The target is a BRCT domain-containing protein from Candidatus Zambryskibacteria.

Target sequence: MARSIIDWFADKENKKLFARLLKQIHILPVQSRASDRGALMGKSFVLTGTLEGMSREEAKEKIRELGGKVHESVSKNTDYVIYGRDPGEKFDKAKKLEVRILNEKEFSNMLG

Starting antibody Fv, with VH and VL each numbered sequentially: VH: EVQLVESGGGLVQPGGSLRLSCATSGYTGRYIIMHWMRQAPGKGLEWVAGIDLAINSISYADSVKGRFTISVDKSKNTLYLQMNSLRAEDTAVYYCARGATRGVRSSSRVFSVWGQGTLVTVSS VL: DIQMTQSPSSLSASVGDRVTITCRASQDIINLLNWYQQKPGKAPKLLIYYTDRLQSGVPSRFSGSGSGTDYTLTISSLQPEDFATYYCQQSYEDPLTFGAGTKVEIK

Structure prediction before any mutation:
């Protein structure tokens, strides 16, 4: 499979065909949303409390779409704790460990 | 050690403009979290604007929204406040302040380091 | 917007007295409350953040407590250098707001 693809592109006539094909298709410019892909790569998040503008599951999905990871407990390696109304023990632990906390507006700004 | 020095204050007529500068030293990190506060003579503290480049956040108090613009020049380690359409009510000492300490393990909305202030007087 | 109500607006006390200043938020701010000291002609200085955490270099006679809407700054034994105005500030949401201040005068 990979060797077949390599062999196909090694052929001079196939290279010509591929070049003509590329000229016939419109390569869309990189969208700002595509440029944001992976923007949260390597970042870890914990959610606590009730968000007003989205569910916790929606928030988790938005984080994962941008390459971030969501955990259920706070550690010293947690990058951000997102808090809403009536946050619980996770929020207290974030303050104790001095993990950065973000309110929902700050979180929304981060998501772009 | 982070140090903040404000400049650009002065006397200006109503409707005029000024640009305040806040030079920073000791921290030139990839994430700049800075705020402007003001204090009218004999009055309390008022938050004016904040910028946090780590989370793409810029925010303004309602009293200045549309007239003031906060910005940062990372190459000069300088925070700016462009003030347009100035009013007598904008007369105050303006302070720049830095959010939480190096590493930003605590809240960006805690003002751990302040400059000494620059006076803006808006008067006919 | 979250209103911060500070009391008293001023007080007089003697060196050695225990001084208590209160700050009430118009809604639960979940301990995101900070205290600043400002001396005449000077910039404010952070004393306490997150209700009860002492900033580096601040004397241990300063302490903070509270939860929900009600918060307290305590100076356990007032010193001459503590003559100043004290401000609370909420970090819960924009716009960030300060109390009106409490002026502490030494008798």
């Amino acid at each position: 499979m990979a060797r077949s693809i390599i062999d196909w592109f090694a052929d001079k006539e196939n290279k010509k065909l591929f070049a003509r094909l590329l000229k016939q298709i419109h390569i869309l410019p990189v969208q700002s949303r595509a440029s944001d892909r992976g923007a949260l790569m390597g970042k870890s998040f914990v959610l606590t409390g009730t968000l007003e503008g989205m569910s916790r599951e929606e928030a988790k999905e938005k984080i994962r779409e941008l390459g971030g990871k969501v955990h259920e407990s706070v550690s010293k390696n947690t990058d951000y704790v997102i808090y809403g109304r009536d946050p619980g023990e996770k929020f207290d632990k974030a303050k104790k460990l001095e993990v950065r906390i973000l309110n929902e507006k700050e979180f929304s700004n981060m998501l772009g | 050690e982070v140090q903040l020095v404000e400049s650009g204050g002065g006397l200006v007529q109503p409707g005029g403009s000024l640009r305040l500068s806040c030079a920073t030293s000791g921290y030139t990190g990839r994430y700049i979290i800075m705020h402007w506060m003001r204090q009218a003579p004999g009055k309390g503290l008022e938050w004016v604007a904040g910028i946090d480049l780590a989370i793409n956040s810029i925010s303004y108090a309602d009293s200045v929204k549309g007239r003031f613009t906060i910005s940062v020049d990372k190459s000069k380690n300088t925070l700016y406040l462009q003030m347009n359409s100035l009013r007598a009510e904008d007369t105050a000492v303006y302070y720049c302040a830095r959010g939480a300490t190096r590493g930003v393990r605590s809240s960006s909305r805690v003002f751990s380091v302040w400059g000494q202030g620059t006076l803006v007087t808006v008067s006919s | 917007d979250i209103q911060m109500t500070q009391s008293p607006s001023s007080l007089s006390a003697s060196v050695g007295d225990r001084v208590t200043i209160t700050c009430r938020a118009s809604q639960d701010i979940i301990n995101l409350l900070n205290w600043y000291q400002q001396k005449p002609g000077k910039a404010p200085k952070l004393l306490i953040y997150y209700t009860d955490r002492l900033q580096s270099g601040v004397p241990s006679r300063f302490s903070g407590s509270g939860s929900g809407t009600d918060y307290t700054l305590t100076i356990s034994s007032l010193q001459p250098e503590d003559f100043a105005t004290y401000y609370c500030q909420q970090s819960y949401e924009d716009p960030l707001t300060f109390g009106a201040g409490t002026k502490v005068e030494i008798k």

All structures and changes in binding described here were predicted, not measured.

## Mutant 1

VH S108W + VL N31E + VL L32V scored far below the starting design, which remained the baseline. VH Ser108 had hydrogen-bonded to target Arg100 and Glu106, and VL Leu32 had nestled against target Tyr83, Phe91 and Ile101. The mutant could not be placed reliably, so crowding by tryptophan and poor filling by valine were only possible explanations.

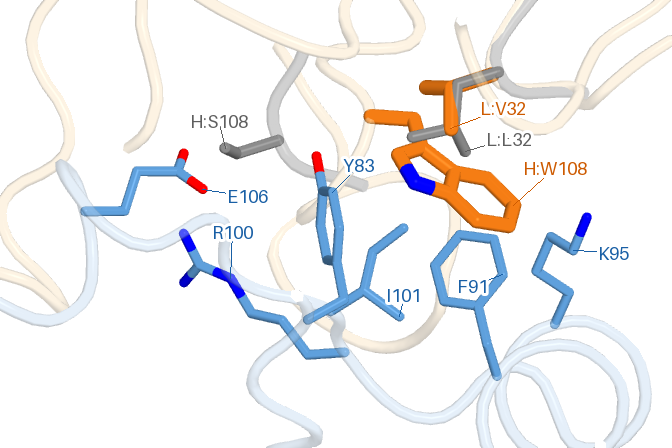
VL L32V and VH S108W overlaid on the baseline pose, with old side chains gray, new ones orange, and target residues, including Tyr83, Phe91, Arg100 and Glu106, blue. Throughout, dashed lines are the polar contacts of just the one model drawn; the text follows the consensus of the predictions, so the two can differ.

## Mutant 2

VL I30L + VL Y50I came out about level in the prediction and was not kept. VL Leu30 preserved the contacts with target Tyr83, Pro87, Phe91 and Lys95, while VL Ile50 still lay against that lysine. Both sites apparently tolerated another hydrophobic shape.

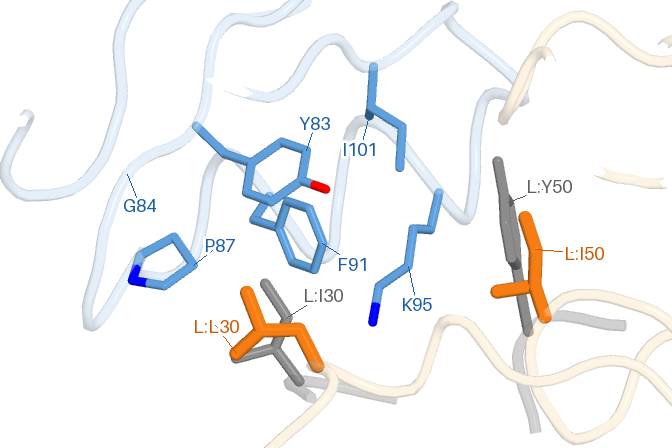
VL I30L and VL Y50I beside target Tyr83, Pro87, Phe91 and Lys95.

## Mutant 3

VH I55R + VL L32Y + VL Y49K was far inferior by the score. VH Ile55 had rested against target Leu102, Glu106 and Met110, and VL Tyr49 had hydrogen-bonded to target Glu98. No dependable structure emerged, but a charge at the largely nonpolar VH site, or extra bulk at VL 32, may have been costly.

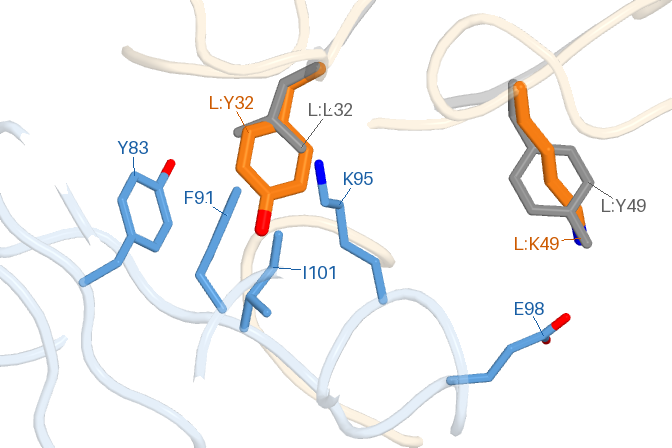
VL L32Y and VL Y49K overlaid on the baseline pose, near target Tyr83, Phe91, Glu98 and Ile101.

## Mutant 4

VH D52E + VL S91M was predicted to weaken binding. VH Glu52 kept the salt bridge to target Arg100, but the longer acid also approached target Glu106, suggesting repulsion. VH Ile55 lost contact with target Leu102, and VL Met91, like the serine, only grazed target Tyr83.

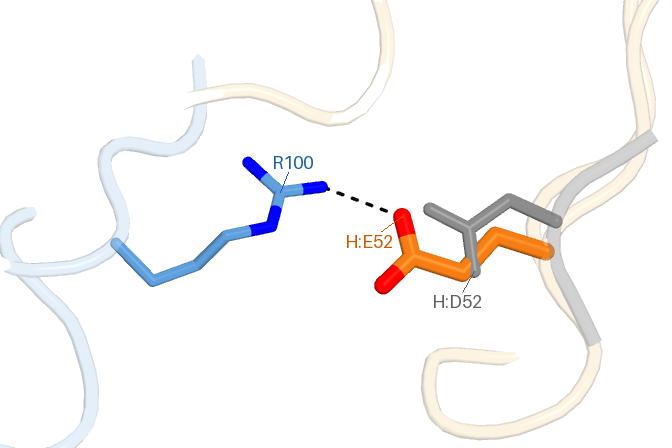
VH D52E beside target Arg100.

## Mutant 5

VH S57F + VH R105S came out ahead in the prediction and became the baseline. VH Ser57 had hydrogen-bonded to target Asn109, whereas phenylalanine spread across target Lys105, Glu106 and Asn109. Even charged residues have carbon stretches that a ring can cover, which may explain the gain. VH 105 stayed peripheral, although neither mutation was tested alone.

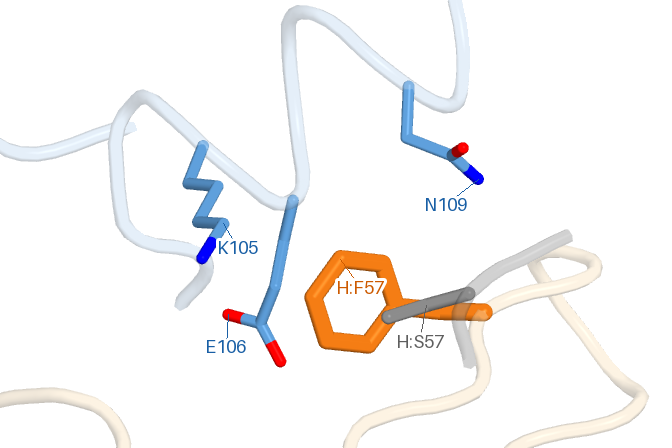
VH S57F beside target Lys105, Glu106 and Asn109.

## Mutant 6

With VH F57I + VH S105R + VL Y92L, the modelled interaction became much weaker. VH Ile57 no longer reached target Lys105, and VL Leu92 met target Tyr83 without the former backbone hydrogen bond. Losing the aromatic rings plausibly outweighed a new salt bridge from VH Arg105 to target Asp79.

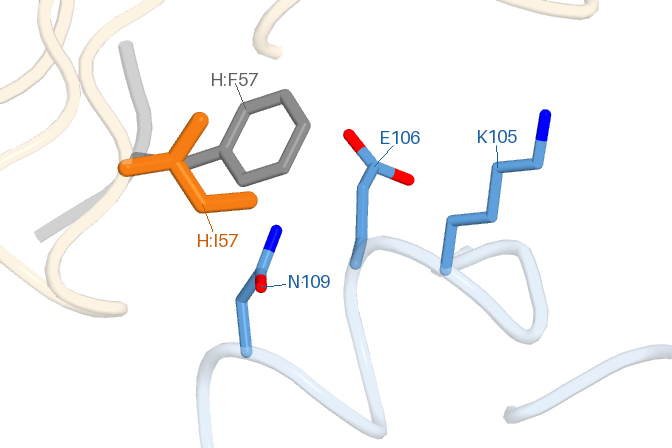
VH F57I beside target Lys105, Glu106 and Asn109.

## Mutant 7

VH S105I + VL Y50L + VL R53Y scored below the baseline. VL Arg53 had formed a salt bridge with target Glu98 and a hydrogen bond to the backbone of target Lys95; tyrosine made neither. VL Tyr49 also lost its bond to target Glu98. Nonpolar contact between VH Ile105 and that glutamate seemed a poor substitute.

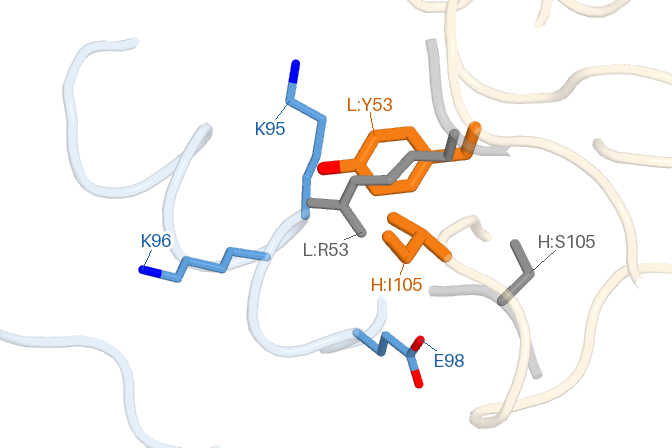
VL R53Y and VH S105I beside target Lys95, Lys96 and Glu98.

## Mutant 8

VH I33V + VH D52G fell far behind in the prediction. VH Ile33 had only brushed target Arg100, whereas VH Asp52 had formed a salt bridge with it. Removing the acid was the likelier cause, though no trustworthy structure was available to check this.

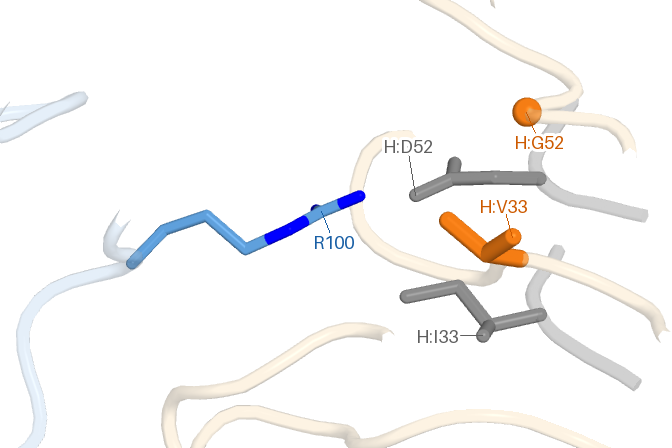
VH D52G and VH I33V overlaid on the baseline pose, near target Arg100.

## Mutant 9

VH F57S + VH R102G + VL S91G was inferior by the score. VH Ser57 still touched target Asn109 but gave up target Lys105 and Glu106. The other mutated sites made little or no contact before or after, which again pointed to the ring, although the glycines could also have loosened their loops.

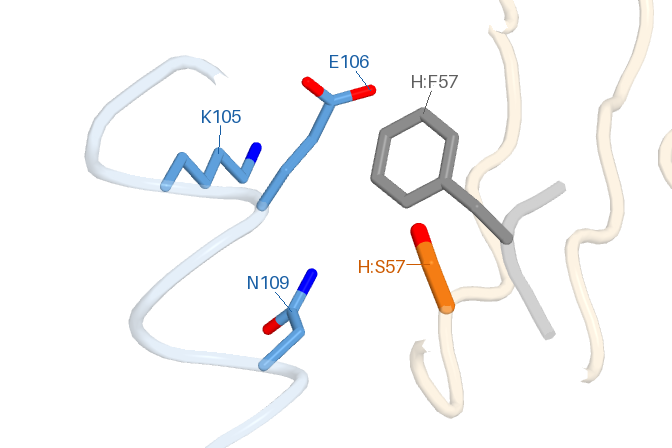
VH F57S beside target Lys105, Glu106 and Asn109.

## Mutant 10

VH V104K + VH S105R + VL D94E was predicted to strengthen binding and was carried forward. VL Asp94 had made no lasting contact, but the longer glutamate hydrogen-bonded to target Asn103 and, through its backbone, to target Lys105, despite lying near target Glu106. VH Arg105 bonded to the backbone of target Lys76, while VH Lys104 remained marginal. Added reach probably helped.

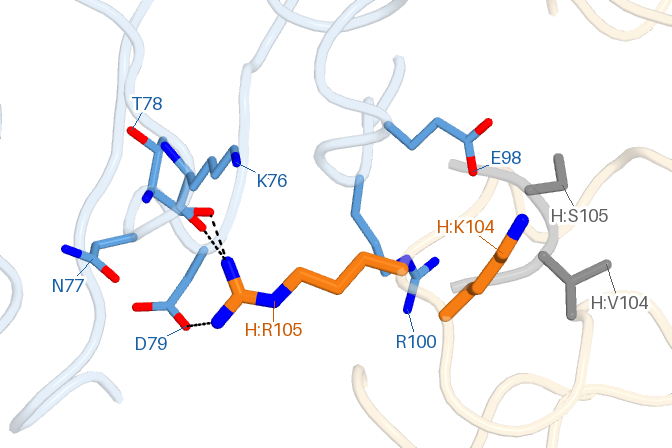
VH S105R and VH V104K near target Lys76, Asn77, Asp79 and Glu98, with the old binder overlaid on the new pose.

## Mutant 11

VH F57L + VL Y50F + VL Y92T scored far below the new baseline. VH Leu57 retained only target Asn109, while VL Phe50 stayed against target Lys95. VL Thr92 kept its backbone hydrogen bonds but lost the packing against target Tyr83. As in mutant 6, the rings at VH 57 and VL 92 were removed together, so their contributions could not be separated.

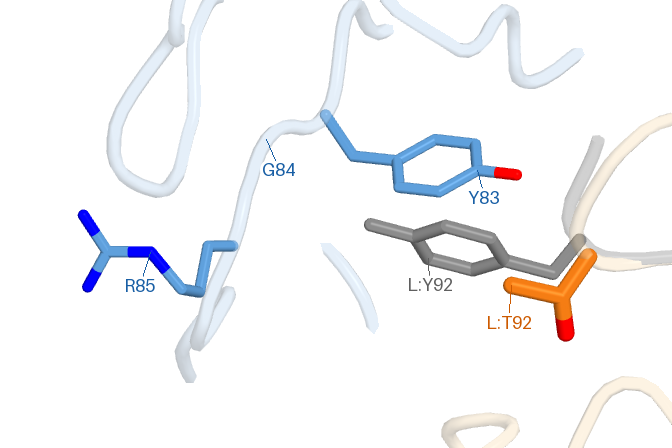
VL Y92T beside target Tyr83, Gly84 and Arg85.

## Mutant 12

VH A54D + VL S91G left predicted binding essentially unchanged and was not adopted. Where alanine had scarcely reached, VH Asp54 formed a hydrogen bond to target Tyr80 and a salt bridge to target Arg100. VL 91 still only skimmed target Tyr83. The cost of stripping water from the acid, or a penalty from the glycine, may have cancelled the new bonds.

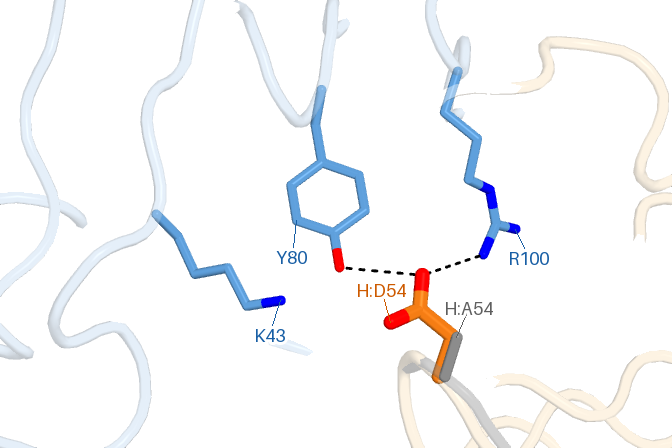
VH A54D beside target Lys43, Tyr80 and Arg100.

## Mutant 13

VH A54D + VH G99P + VH S107L was superior by the score and became the baseline. This time VH Asp54 paired with target Lys43 as well as Arg100, and again bonded to target Tyr80. VH Leu107 reached target Glu98, which serine had not. VH Pro99 made no persistent contact but may have stiffened its loop. Given mutant 12, the aspartate could not take sole credit.

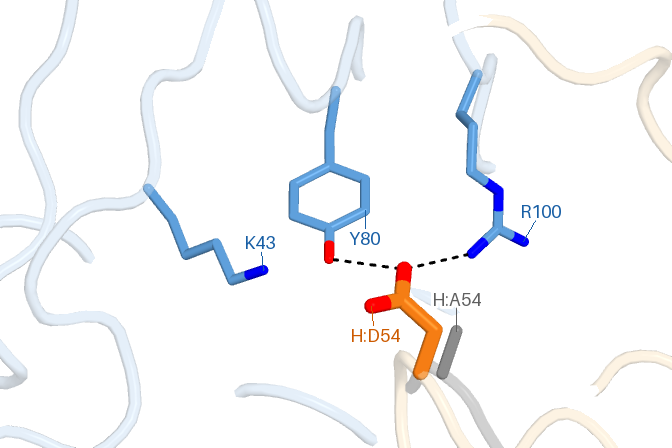
VH A54D with target Lys43, Tyr80 and Arg100.

## Mutant 14

VL L32I + VL Y49N weakened the modelled interaction and was dropped. VL Ile32 kept leucine's partners, target Tyr83, Phe91 and Ile101. The shorter VL Asn49 lost the hydrogen bond to target Glu98, making it the more likely cause.

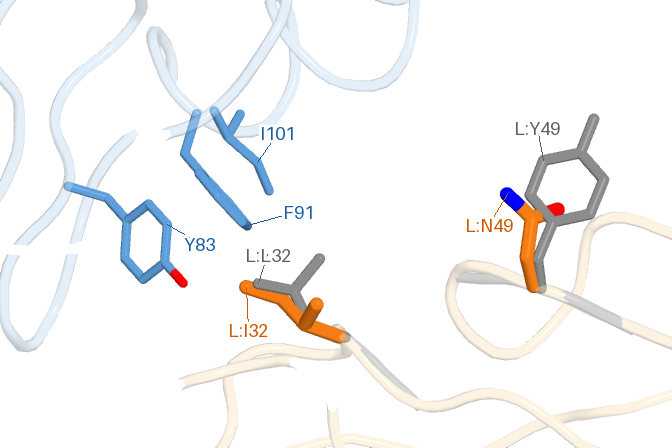
VL L32I and VL Y49N with target Tyr83, Phe91 and Ile101, the old binder overlaid on the new pose.

## Lessons from the series

Mutant 13 was the best design, scoring far above the start with a confidently predicted interface. It carried VH A54D + S57F + G99P + V104K + S107L and VL D94E; VH 105 had returned to its original arginine.

Final sequence: VH: EVQLVESGGGLVQPGGSLRLSCATSGYTGRYIIMHWMRQAPGKGLEWVAGIDLDINFISYADSVKGRFTISVDKSKNTLYLQMNSLRAEDTAVYYCARPATRGKRSLSRVFSVWGQGTLVTVSS VL: DIQMTQSPSSLSASVGDRVTITCRASQDIINLLNWYQQKPGKAPKLLIYYTDRLQSGVPSRFSGSGSGTDYTLTISSLQPEDFATYYCQQSYEEPLTFGAGTKVEIK

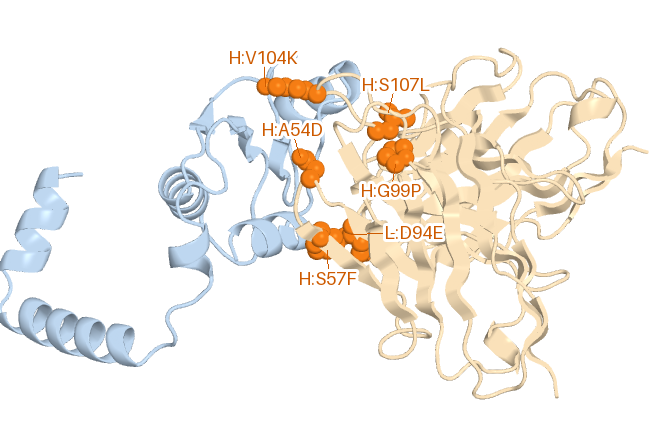
The final complex, with the target pale blue, the binder pale orange, and side chains that differ from the start as orange spheres.

The predictions favored aliphatic side chains at VL 30 and VL 32 against target Tyr83 and Phe91, and at VH 55 against target Leu102 and Met110. They also favored aromatic rings at VH 57, over target Glu106 and Asn109, and at VL 92, beside target Tyr83.

Around this packing, the preferred polar partners were aspartates at VH 52 and VH 54 for target Arg100, VL Glu94 for target Asn103, and VL Tyr49 and Arg53 for the target's Lys95 to Glu98 stretch. In the best design, VH Lys104 also paired with target Asp79, and VH Leu107 lay against target Glu98.

Because mutations always came in groups, these preferences remained inferences. The predictions argued against removing the VH 57 and VL 92 rings, lengthening or removing the VH 52 acid, replacing VL Tyr49 or Arg53, charging VH 55, and adding bulk at VH 108 or VL 32.